Side-chain swaps in a minibinder against a FeeM-domain protein

The target was an N-acyl amino acid synthase FeeM catalytic core domain-containing protein from Nitrosomonas: MLNINESFQKYTSNSNPTLFNTSFDSLDNTSEKQAYHLNRNGYSIHIVNSLKHRIKANTLIKRMYASRGYQTKNATIFPSTPDQITFATFVGEIIIGTVTLKKDSTNGLLADELYGEEINLFRKNGRKVCELSKFALDPQYTSKEMITSLFQVTFLYARNVLNATDFFCEVNPRHSGFHKHVFGFQASGEMRTCPRVNAPAILLHLELDHYATKHASALANINVS

The starting design was a minibinder of 63 residues: MEYTEEDYKFVDRLIEIAKKLAKLEPDSNDEIEFDDDEEMTEAMLDLMIELYLKKFGDPGEIY

Nothing here was measured; structures and binding outcomes alike were computed.

In the starting model, the binder's last residues, I62 and Y63, lay against the target's strands, pairing backbone to backbone with target K134, F135 and E170. Binder D58 and E61 formed salt bridges with target R68. The binder's second helix rested on target K144, F178 and V182, and the loop before it reached target H181 and K214. Each variant was built on the best design so far, which we will call the template.

1. Relative to the starting template, N29→E + E31→L was predicted to bind worse. Binder N29 had held no steady contact, and E31 had only grazed target H181. The variant could not be placed on the target with confidence, and those sparse contacts did not explain why.

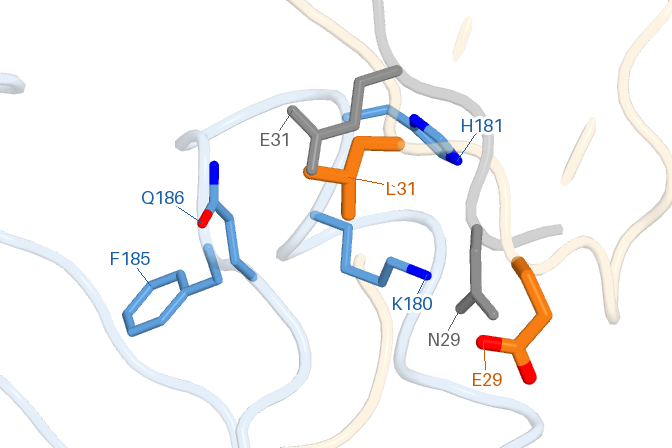
N29→E + E31→L is laid onto the template's pose near target K180, H181, F185 and Q186, with old side chains gray, new ones orange and target residues blue. Throughout, dashed lines are the polar contacts of just the one model drawn; the text follows the consensus of the predictions, so the two can differ.

2. Under L24→T, predicted binding to the target was impaired. Binder L24, in the loop, had leaned on target H181, and with threonine no reliable pose emerged. A shorter, more polar side chain may have covered the histidine ring less well.

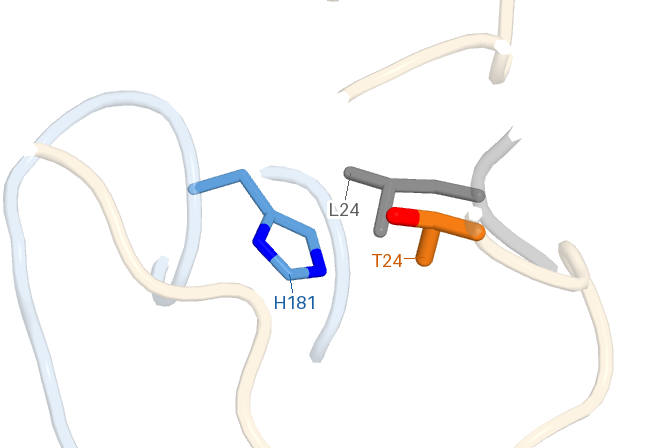
L24→T is laid onto the template's pose beside target H181.

3. For the E39→W variant, the modelled interface bound worse. Binder E39, also in the loop, had made a hydrogen bond to target S217. The new pose was uncertain, but a bulky indole was plausibly a poor substitute for a carboxylate that could accept that bond.

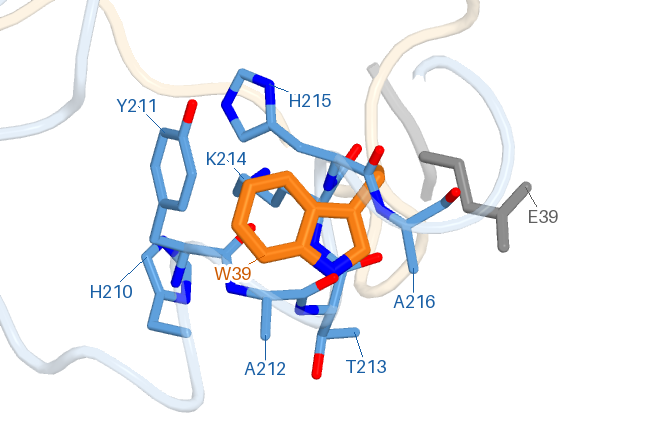
E39→W is laid onto the template's pose beside target residues H210 through A216.

4. Binding was computed for D30→F + E38→N, and the pair hurt it. In the binder's loop, D30 had bonded to target H181 through its backbone, while E38 had just brushed target K214. No dependable pose came out, and since neither old side chain had an obvious job, the cause remained open.

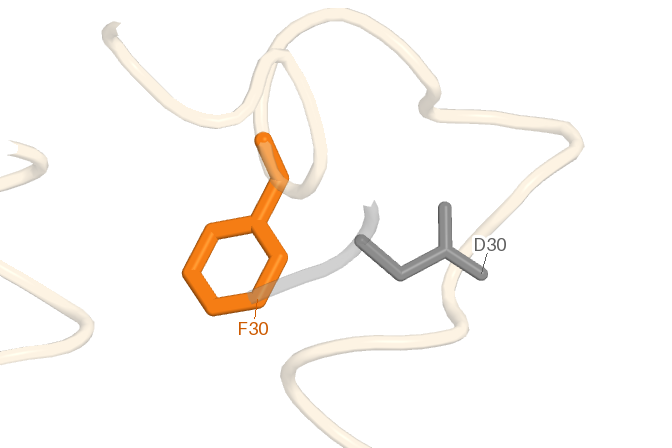
D30→F is laid onto the template's pose, with no target residue close enough to be drawn.

5. Binding-wise, the D46→Q variant was predicted to be improved. On the second helix, binder D46 had rested against target K144. Glutamine kept that contact and also reached target E145, while binder E50 settled against target K144. A longer, neutral amide may have suited a spot where a lysine and a glutamate sat side by side, at least in this pose. This variant became the template.

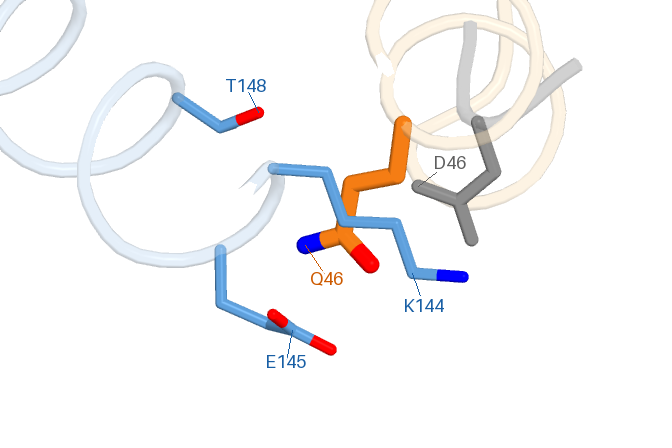
D46→Q is shown with target K144, E145 and T148.

6. G57→E greatly weakened predicted binding. Binder G57, just past the second helix, had no steady partner, and glutamate scarcely reached target F178. The binder shifted, so that its F56 met target G177 while its L24, D30 and I32 all left target H181. Perhaps this particular template needed glycine's flexibility to hold its pose.

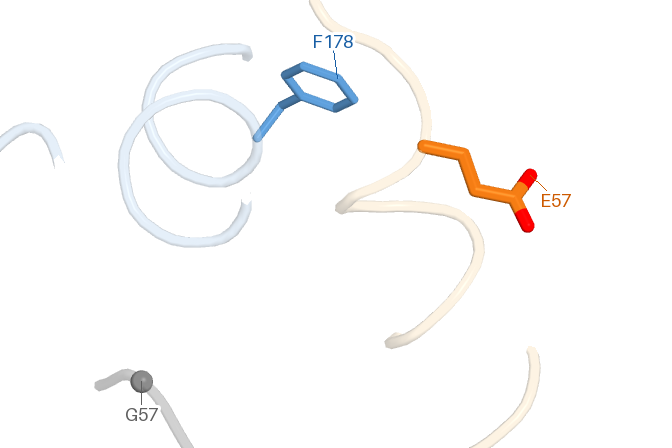
G57→E is shown near target F178, with the old binder laid onto the new pose.

7. Relative to the template, L53→D + P59→A was predicted to bind far worse. Binder L53, on the second helix, had lain against target I147, whereas aspartate found no lasting contact. In the binder's tail, A59 kept target F178, traded L137 for F135 and made a backbone hydrogen bond to H179. The pose moved, and the loop again left target H181. Putting a charge beside a nonpolar isoleucine was a plausible cost, though this variant alone could not separate the swaps.

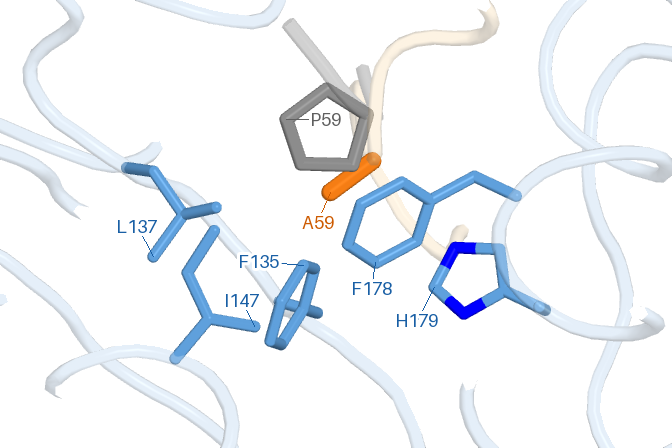
P59→A is shown with target F135, L137, I147, F178 and H179.

8. Under M40→K, computed binding was severely impaired. Binder M40, in the loop, had paired its backbone with target K214 and nestled against both K214 and H215. Lysine left no trustworthy pose, possibly because it replaced a nonpolar contact with a positive charge beside another lysine.

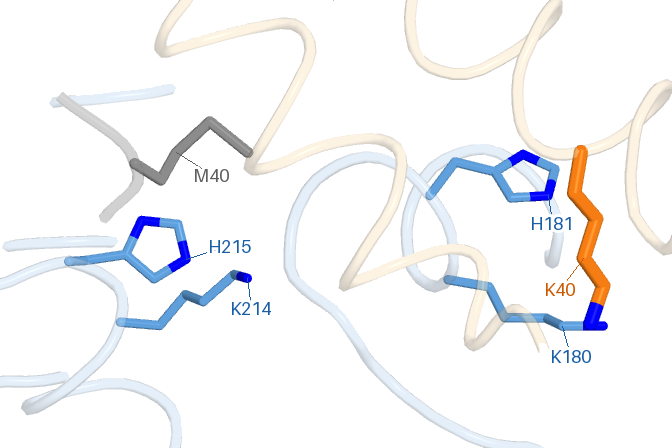
M40→K is laid onto the template's pose near target K180, H181, K214 and H215.

9. For P59→A alone, the modelled interface bound better. Binder P59 had touched target L137 and F178, and alanine kept only F178. The binder repositioned, giving up its loop contacts with target H181 while its S28 and N29 gained hydrogen bonds to target R174 and N172, respectively. Removing proline's ring may have freed the tail to allow this fit. The result pointed to L53→D as the damaging swap in variant 7, and showed that leaving H181 need not be costly. This became the template.

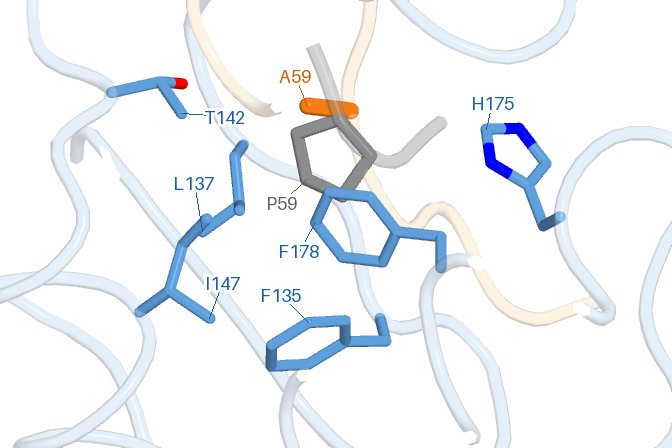
P59→A is shown with target F135, L137, T142, I147, H175 and F178.

10. Binding was computed for L21→N + E38→Y, and the pair helped it. On the binder's first helix, L21 had lacked a steady contact, but asparagine sat against target P173 and hydrogen-bonded to its backbone. Binder position 38 only skimmed target H181, before and after. Binder A22, L24 and P26 picked up target R174, M191 and T193, respectively, as the S28 and N29 contacts disappeared. An amide suits an exposed backbone group, but neither swap was tested alone. Both were carried forward.

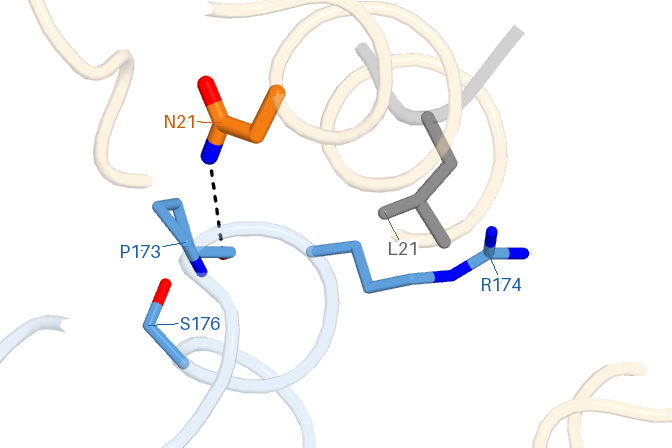
L21→N is shown with target P173, R174 and S176, with the old binder laid onto the new pose.

11. Binding-wise, the I32→D + K54→E + E61→A + Y63→F variant was predicted to be badly impaired. Binder position 32 lost its hold on target P173, and position 54 its hydrogen bond to the backbone of target T142. Binder A61 gave up the salt bridge to target R68, meeting H175 and H179 instead. Binder F63 kept most of the ring's neighbours but, lacking the hydroxyl, no longer bonded to target N172 or P200. Binder D35 and D37 also let go of target K180. Any of these losses could have contributed.

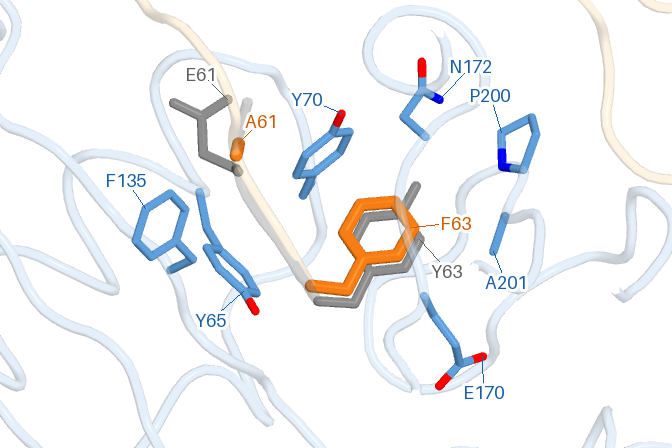
E61→A + Y63→F is shown with target Y65, Y70, F135, E170, N172, P200 and A201.

12. K54→Y sharply weakened predicted binding. Binder K54, on the second helix, had hydrogen-bonded to the backbone of target T142, and the tyrosine variant could not be positioned reliably. A stiff ring may have been unable to stand in for lysine's flexible amine, a reading consistent with glutamate losing the same bond in variant 11.

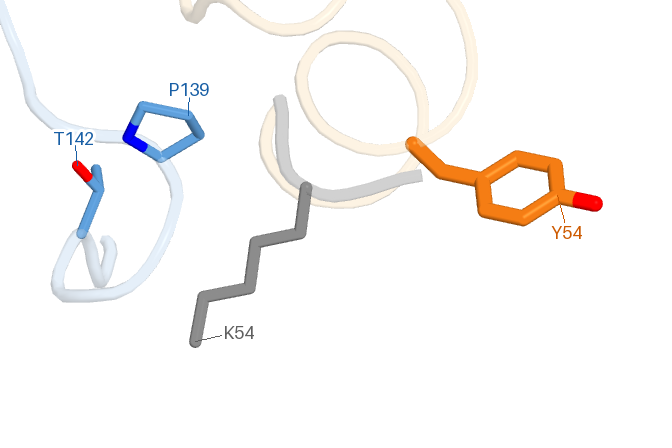
K54→Y is shown with target P139 and T142.

13. Relative to the template, L45→D + D58→E was expected to bind far worse. Binder L45, on the second helix, had pressed against target K144 and V182. In the tail, D58 had formed a salt bridge with target R174 and a hydrogen bond with H175. With no convincing new pose, we could only infer that a charge beside valine, an acid one carbon too long, or both had spoiled the fit.

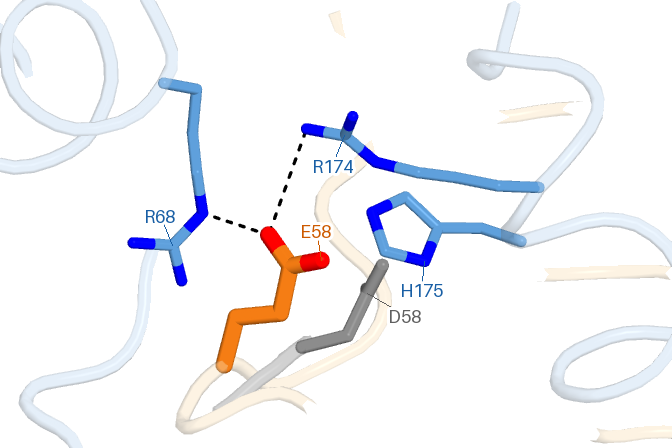
D58→E is shown with target R68, R174 and H175.

14. Under E61→R + Y63→S, modelled binding was heavily impaired. Binder R61 lay against target Y65 and Y70, without glutamate's salt bridge to R68. Binder Y63 had filled a pocket lined by target Y70, V171, N172, C194, V197, P200 and A201, while serine retained only the backbone pairing with target E170. An emptied pocket and a reversed charge were both likely costs, and their shares could not be separated.

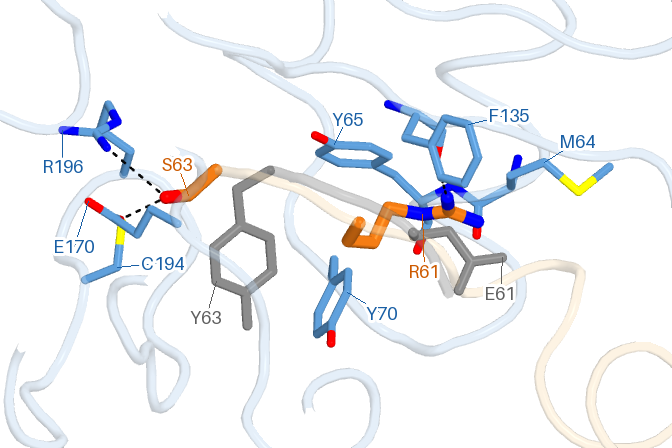
E61→R + Y63→S is shown with target M64, Y65, Y70, F135, E170, C194 and R196.

15. For the F34→Q + Q46→D + M48→Y + G57→E variant, the interface was predicted to bind better. Binder Q34 lost phenylalanine's contact with target A187. Binder Q46 had by now only grazed target K144, and the restored aspartate formed a salt bridge with it. On the same helix, M48 had touched target F178 and V182, whereas tyrosine lay against F178 and H181 and hydrogen-bonded to the backbone of G177 and F178. Binder E57 kept glycine's backbone bond to target R68. The new polar contacts may have outweighed the loss, but no single swap could be credited. Positions 46 and 57 ran opposite to variants 5 and 6, so either the changed pose altered their preferences or the other swaps compensated. All four were kept.

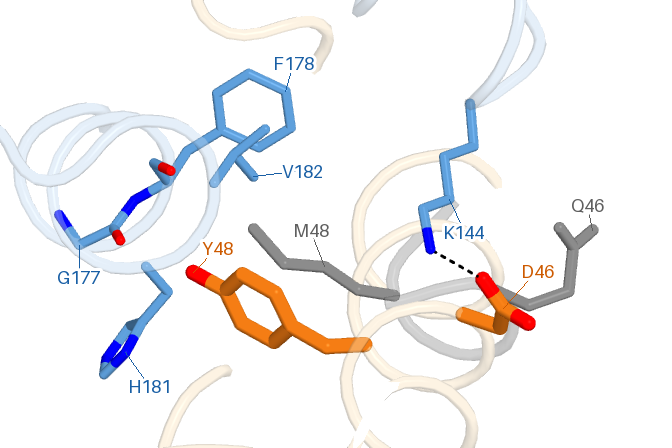
Q46→D + M48→Y is shown with target K144, G177, F178, H181 and V182.

Variant 15 was the best design overall, with a confidently modelled interface and far better predicted binding than the start. Its net changes were L21→N + F34→Q + E38→Y + M48→Y + G57→E + P59→A, giving this sequence: MEYTEEDYKFVDRLIEIAKKNAKLEPDSNDEIEQDDDYEMTEAMLDLYIELYLKKFEDAGEIY

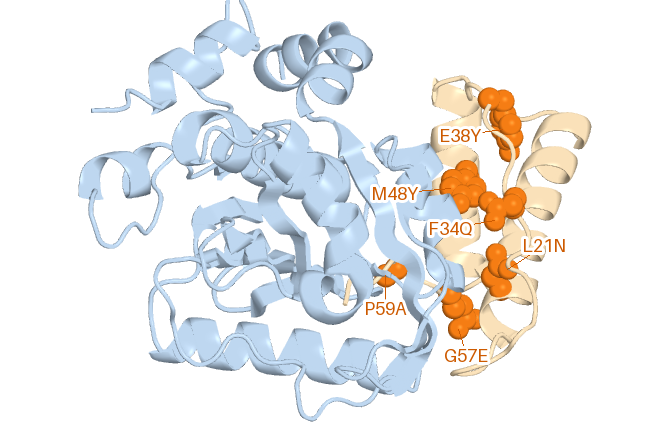
The whole final complex is shown with the target pale blue, the binder pale orange and the side chains that differ from the start as orange spheres.

So what did this target want from a binder? The predictions favored a tail paired with the target's strands, with nonpolar I62, which was never swapped, and Y63, which offered both a ring and a hydroxyl. They favored acids at binder positions 58 and 61, facing target R68 and R174, although positions 58, 61 and 63 were only changed alongside others. At position 59, alanine was preferred to proline.

Along the binder's second helix, the favored design had nonpolar L45, I49 and L53, tyrosines at 48 and 52 bonding to the target's backbone, and lysine at 54. Position 46 faced target K144 with an amide or an acid, apparently depending on the pose. Binder N21, L24 and I32 covered target P173. The predictions argued against new charges at nonpolar contacts, most clearly at binder positions 40 and 53 and possibly at 32 and 45, and against threonine at 24 or bulky rings in place of E39 and K54. Because the pose could move, each preference was best trusted on the template where it was seen.